The target is a bacterial xanthine phosphoribosyltransferase.

Target sequence: MSTAKVRLEFHAISARLREMPLPEVDVVVGIARGGIVPAAMAAHQLGVPLVLLQINYRDDDNKPRRAAPELLGPLSFDPVGKRVLLVDDVSVTGATFSKAREILFGASITTLACKGRADLVLFPEIRTCVDWPWRVD

Starting binder: NLGNLSDKDQKEHWKIIDKAFEELDKFIKEKRKKKEPITAKDVQKEIEKIFKRLKKDTKNGKVIKEVKKLFMTILKELLKFLN

Predicted structure:
């Protein structure tokens, strides 16, 4: 039986992010869907626009394909010369961040994750699965 | 927008954010304790209730407006990706 060992709450994530020394940026880019909440919190805190990327592929019933993740629509801003905070909930291998960096070619990127591998990590102490408050299924 | 708030209003803004998220966390905890499913519609209704309570308890409408912007952004973006 493999259940989440750590339950995180919205207020804990918000509080940790408020205390994080975030860089000055022009835009926050969140990776949907797991990154929506932390990216929205960061964009609000920094007073900058929020842009979301959906990189996952889902065009058949429910099976992921072996193809690399793809952007599901055009990028809504010109990334060249922009300072970007790139946000996801978990980064294990960095693959999703690497794909996002390709999409955001020309930007100066700082990565933020709630857990895992990033330039900034909200909960570096968490080594186990997380029960995210926005995953209510 | 936050930069337009006084230092006192910015502190109150963060206190209200903490309270609003704590109320949302409590809702999620209660649903999980009862082992009930939680839909996006349930979350939307609860956010509206939370802000109705906050508006009754807090006389600073400017701060409530700023806090609500965050919650509505979160809800809007989560709903967009459910389709």
């Amino acid at each position: 039986m493999s259940t989440a060992k750590v339950r995180l709450e919205f207020h804990a994530i918000s509080a940790r992010l408020r205390e994080m020394p975030l860089p000055e940026v022009d835009v926050v880019v969140g990776i949907a869907r797991g990154g929506i909440v932390p990216a929205a919190m960061a964009a609000h805190q920094l007073g900058v626009p929020l842009v979301l990327l959906q990189i996952n592929y889902r065009d058949d019933d429910n099976k992921p394909r072996r193809a690399a993740p793809e952007l599901l629509g055009p990028l809504s801003f010109d990334p060249v010369g922009k300072r970007v905070l790139l946000v996801d909930d978990v980064s294990v291998t960095g693959a999703t961040f690497s794909k996002a960096r390709e999409i955001l070619f020309g930007a100066s990127i700082t990565t933020l994750a709630c857990k895992g591998r990033a330039d900034l990590v909200l909960f570096p102490e968490i080594r186990t699965c997380v029960d995210w408050p926005w995953r209510v299924d | 927008n936050l930069g337009n708030l006084s230092d006192k209003d910015q502190k109150e803004h963060w206190k209200i954010i903490d309270k609003a998220f704590e109320e949302l966390d409590k809702f999620i905890k209660e649903k999980r304790k009862k082992k009930e499913p939680i839909t996006a519609k349930d979350v939307q209704k609860e956010i509206e209730k939370i802000f109705k309570r906050l508006k009754k308890d807090t006389k600073n409408g400017k701060v409530i407006k700023e806090v609500k912007k965050l919650f509505m952004t979160i809800l809007k973006e989560l709903l967009k990706f459910l389709n």

All structures and binding effects here are computed rather than measured, so they could be mistaken.

## Candidate 1: D25Y, I28W, E77K

Binder D25 lies against target E9 and F10, hydrogen-bonding to the backbone of F10 and H11. I28 grazes target P133 and V136, and E77 rests on I36 and L52. Adding these edits should make binding far weaker. The binder shifts, with Y25 and W28 meeting target V136 and K77 reaching L50. Losing the D25 hydrogen bonds may matter, but no edit is isolated.

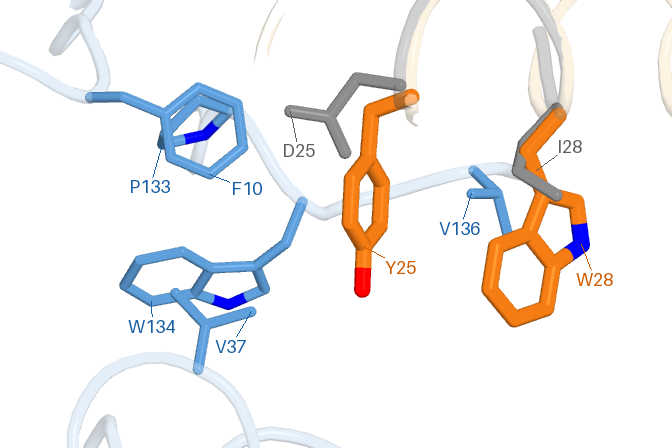
D25Y and I28W near target F10, V37, W134 and V136, with the old binder laid onto the new pose, old side chains gray, new ones orange and target residues blue. Here and below, any dashes link polar atoms that lie close in one sampled model; the description keeps to bonds found in a majority of the models.

## Candidate 2: K29V, L70P, L78G

Binder K29 brushes target E9, while L70 and L78, in helix 3, contact A40/H44 and I36 respectively. The edits render the binder neither more nor less potent in the prediction. V29 meets target R7, P70 keeps H44, and G78 has little contact. Smaller residues seem tolerable here, although gains could mask losses.

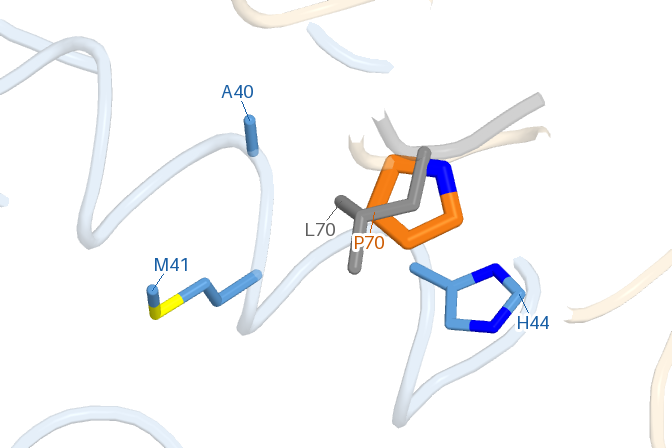
L70P beside target A40, M41 and H44.

## Candidate 3: D25F

This edit replaces only the helix 1 aspartate that bonds to the backbone of target F10 and H11. Should it be made, recognition is predicted to deteriorate. F25 settles against target F10, P133 and W134, the binder moves, and its F21 leaves H11, S14 and M41. Hydrophobic contact apparently cannot make up for those hydrogen bonds.

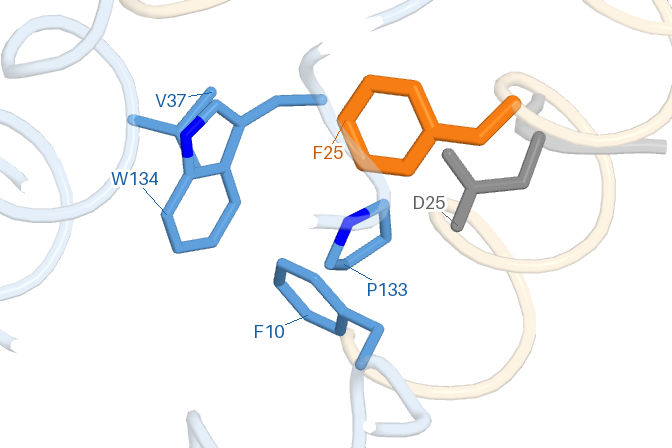
D25F near target F10, V37, P133 and W134, with the old binder laid onto the new pose.

## Candidate 4: K15Y

Binder K15, in helix 1, has no lasting contact with the target. Adding K15Y should make binding tighter, and this becomes the running best. Y15 has no lasting contact either, but binder N1 now meets target L46, and L2 forms a backbone hydrogen bond with Q45. Any benefit is probably indirect.

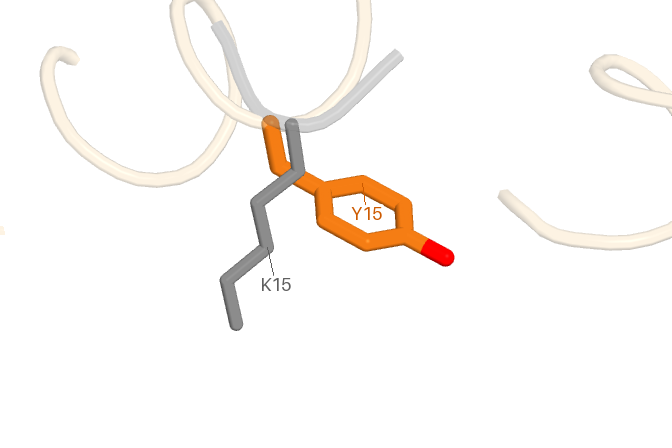
K15Y, with no target residue close enough to draw.

## Candidate 5: D25K

Binder D25 sits near the like charge of target E9, and this edit reverses its sign. D25K renders the binder less potent in the model. In a shifted pose, K25 bonds to the backbone of target P133 and touches V136, while the new N-terminal contacts disappear. The aspartate's hydrogen bonds seem worth more than any repulsion costs.

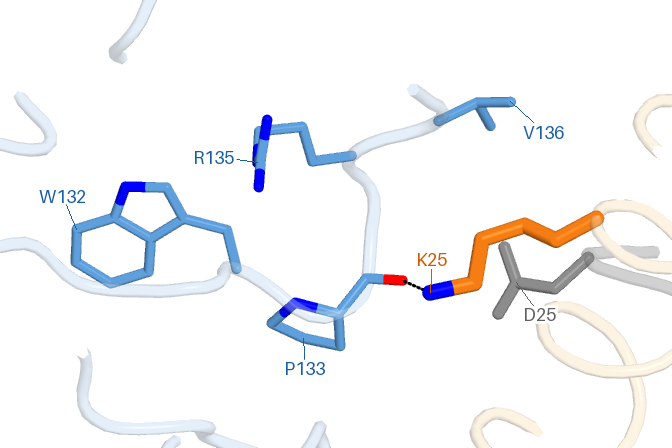
D25K near target W132, P133, R135 and V136, with the old binder laid onto the new pose.

## Candidate 6: I17L

Binder I17, in helix 1, only skims target S14 and H44. Should I17L be made, recognition is expected to deteriorate. Leucine skims the same residues, though binder L2 loses its bond to target Q45. The local contacts do not explain the result.

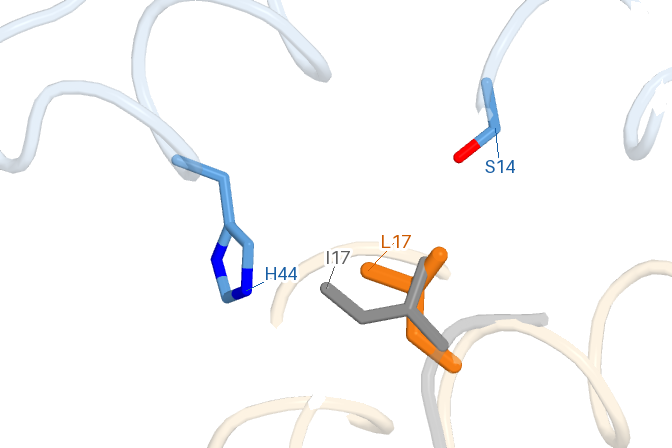
I17L beside target S14 and H44.

## Candidate 7: E66S

Binder E66, in helix 3, makes glancing contact with target H44. Adding E66S should leave binding about the same. S66 hydrogen-bonds to H44, but binder H13 stops doing so, which looks like an even trade.

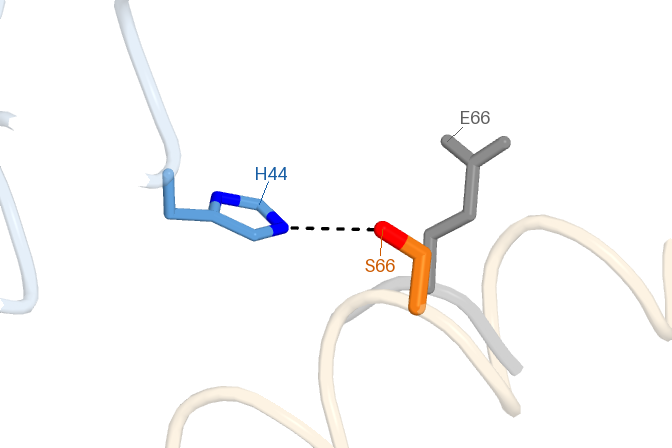
E66S beside target H44.

## Candidate 8: R32K

In the running best, binder R32 lies near target R7 and bonds to the backbone of R135. R32K leaves predicted potency about level. Lysine keeps both features and forms a salt bridge with target D131, so either long, positive side chain seems to serve.

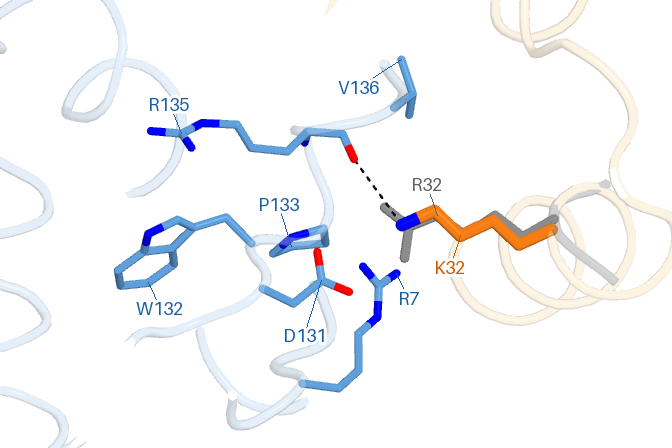
R32K among target R7, D131, W132, P133, R135 and V136.

## Candidate 9: E77P

Binder E77 rests on target I36 and L52. Should E77P be made, modelled recognition will deteriorate sharply. P77 keeps only I36, while binder L78 loses I36 and F81 loses target Q54. Proline lacks a backbone NH and may distort this end of helix 3.

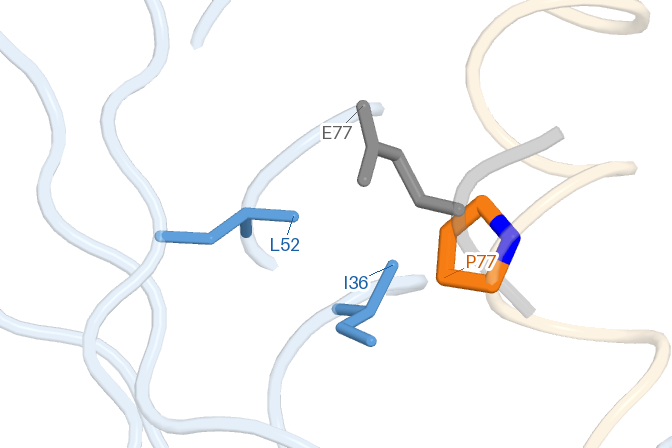
E77P beside target I36 and L52.

## Candidate 10: D25L

Leucine is close in shape to binder D25, which bonds to target F10 and H11, but is nonpolar. Adding D25L should make binding much weaker. L25 contacts only target P133, and binder D18 loses its salt bridge to R18. Shape alone apparently cannot hold helix 1 in place.

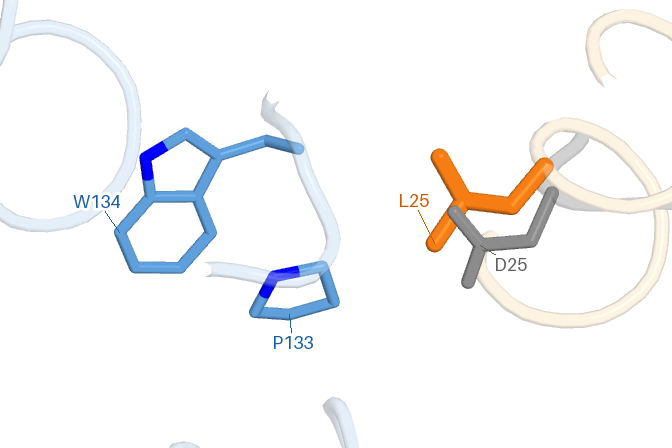
D25L near target P133 and W134, with the old binder laid onto the new pose.

## Candidate 11: I28A, L70W, L82I

Binder I28 now leans on target F10, L70 covers A40 and H44, and L82 grazes R33. These edits render the binder far less potent by prediction. No reliable bound arrangement emerges, so there are no contacts to interpret. Tryptophan may crowd the target helix, but the other edits could also be responsible.

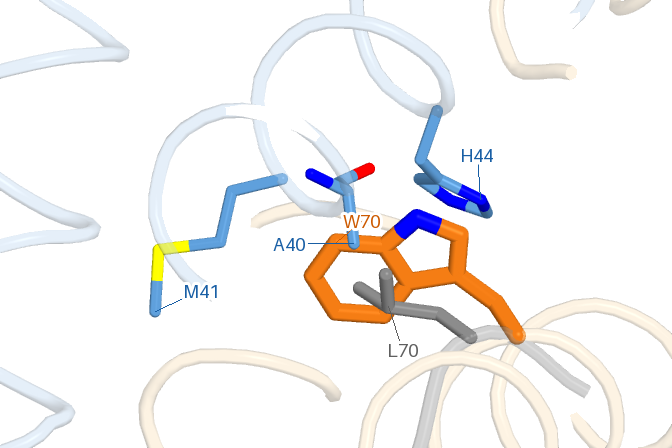
L70W near target A40, M41 and H44, with the variant laid onto the earlier design's pose.

## Candidate 12: D25S

This edit puts a short hydroxyl where binder D25 bonds to the target's F10 and H11 backbone. Should it be made, recognition is predicted to deteriorate greatly. S25 hardly reaches target E9 and F10, and binder F21 and E22 lose H11. Aspartate probably caps the exposed NH groups at the start of this target helix, which none of its replacements manages.

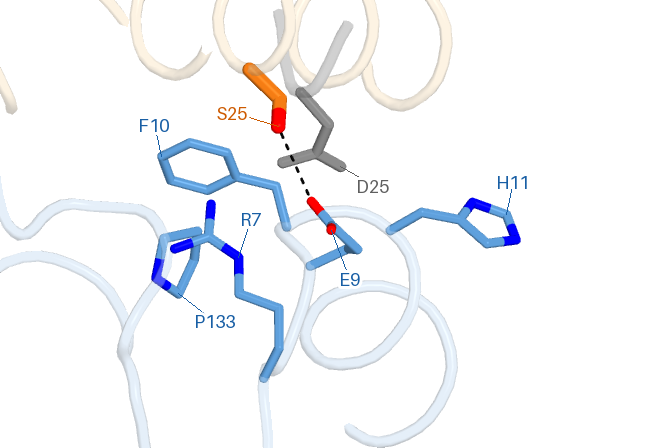
D25S near target R7, E9, F10, H11 and P133.

## Candidate 13: H13F, D18N, L78W

Binder H13 hydrogen-bonds to target H44, D18 touches H11 and pairs with R18, and L78 contacts I36, V37 and W134. Adding the three edits should make binding far weaker. F13 merely rests on H44, N18 loses the salt bridge, and W78 meets target F10 and W134. The lost polar bonds or the added bulk could each contribute.

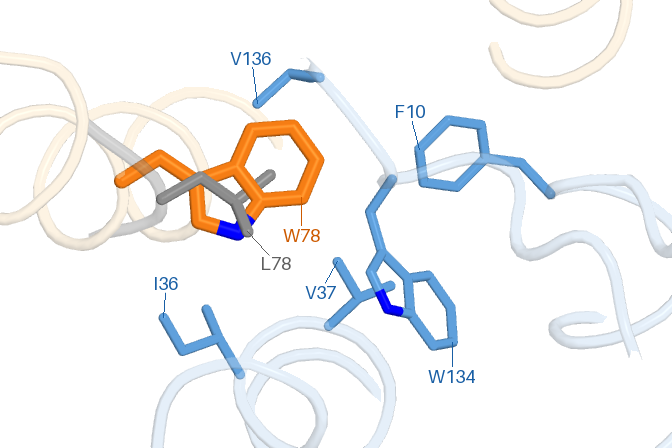
L78W among target F10, I36, V37, W134 and V136.

## Candidate 14: D18E, I38K, E77S

Binder D18 pairs with target R18 and touches H11, loop residue I38 sits on V136, and E77 on I36 and L52. The edits render the binder more potent in the prediction, giving a new running best. E18 keeps the salt bridge, K38 brushes target R135 and D137, and S77 keeps I36. Binder R32 also gains a bond to the backbone of target P133. That may help, but no single edit can take credit.

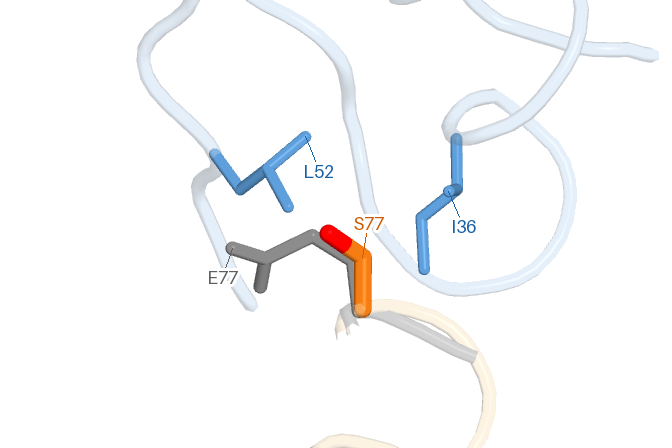
E77S beside target I36 and L52.

## Candidate 15: L70H

Binder L70 covers target A40 and H44. Should L70H be made, recognition is expected to deteriorate markedly. H70 keeps only H44, and binder N1 and R32 lose bonds to the target backbone. Proline also gave up A40 with no net penalty, so the likelier problem is a polar, aromatic ring in a snug spot.

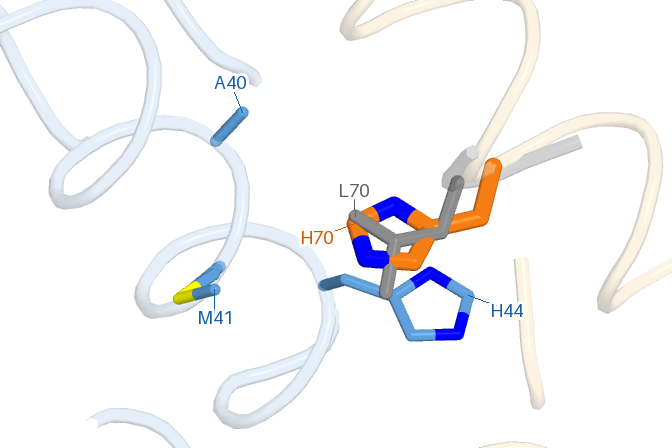
L70H beside target A40, M41 and H44.

## Candidate 16: D25S, R32F, L78F

Binder D25 bonds to target F10 and H11, R32 to D131 and the backbone of W132 and P133, and L78 contacts I36 and W134. Adding these edits should make binding much weaker. S25 grazes target P133, F32 swaps its polar bonds for contact with V136 and D137, and F78 meets I36 and V37. D25S was very costly alone and could account for the drop.

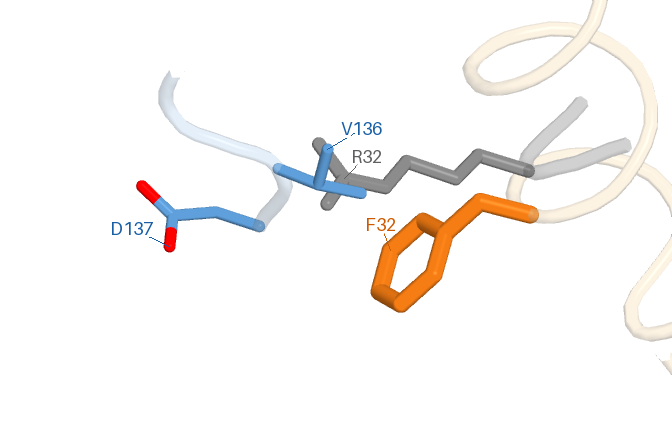
R32F near target V136 and D137, with the old binder laid onto the new pose.

## What the predictions favor

The overall best is candidate 14, carrying K15Y, D18E, I38K and E77S. It is predicted to bind far better than the start, with a confidently modelled interface.

Final binder: NLGNLSDKDQKEHWYIIEKAFEELDKFIKEKRKKKEPKTAKDVQKEIEKIFKRLKKDTKNGKVIKEVKKLFMTILKSLLKFLN

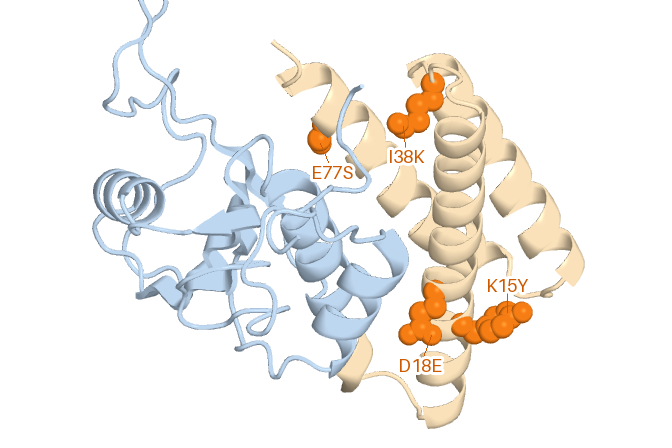
The final complex, with the target pale blue, the binder pale orange and side chains that differ from the start as orange spheres.

The predictions most clearly favor aspartate at binder position 25, bonded to the backbone of target F10 and H11. Beside it, binder F21, L24 and I28 surround target F10. The favored designs also keep an acid at 18 for target R18, a positive residue at 32 near target D131, and H13 for target H44, though these have less direct support. Tyrosine at 15 appears to help indirectly, and isoleucine is preferred to leucine at 17.

On helix 3, binder L70 and I74 cover target A40, while S77, L78 and F81 meet target I36. F81, like F21, makes broad contacts but is never varied. The predictions argue against replacing D25, putting proline at 77 or putting histidine at 70. Large aromatics at 70 or 78 appear only in unfavorable combinations, so they remain suspect.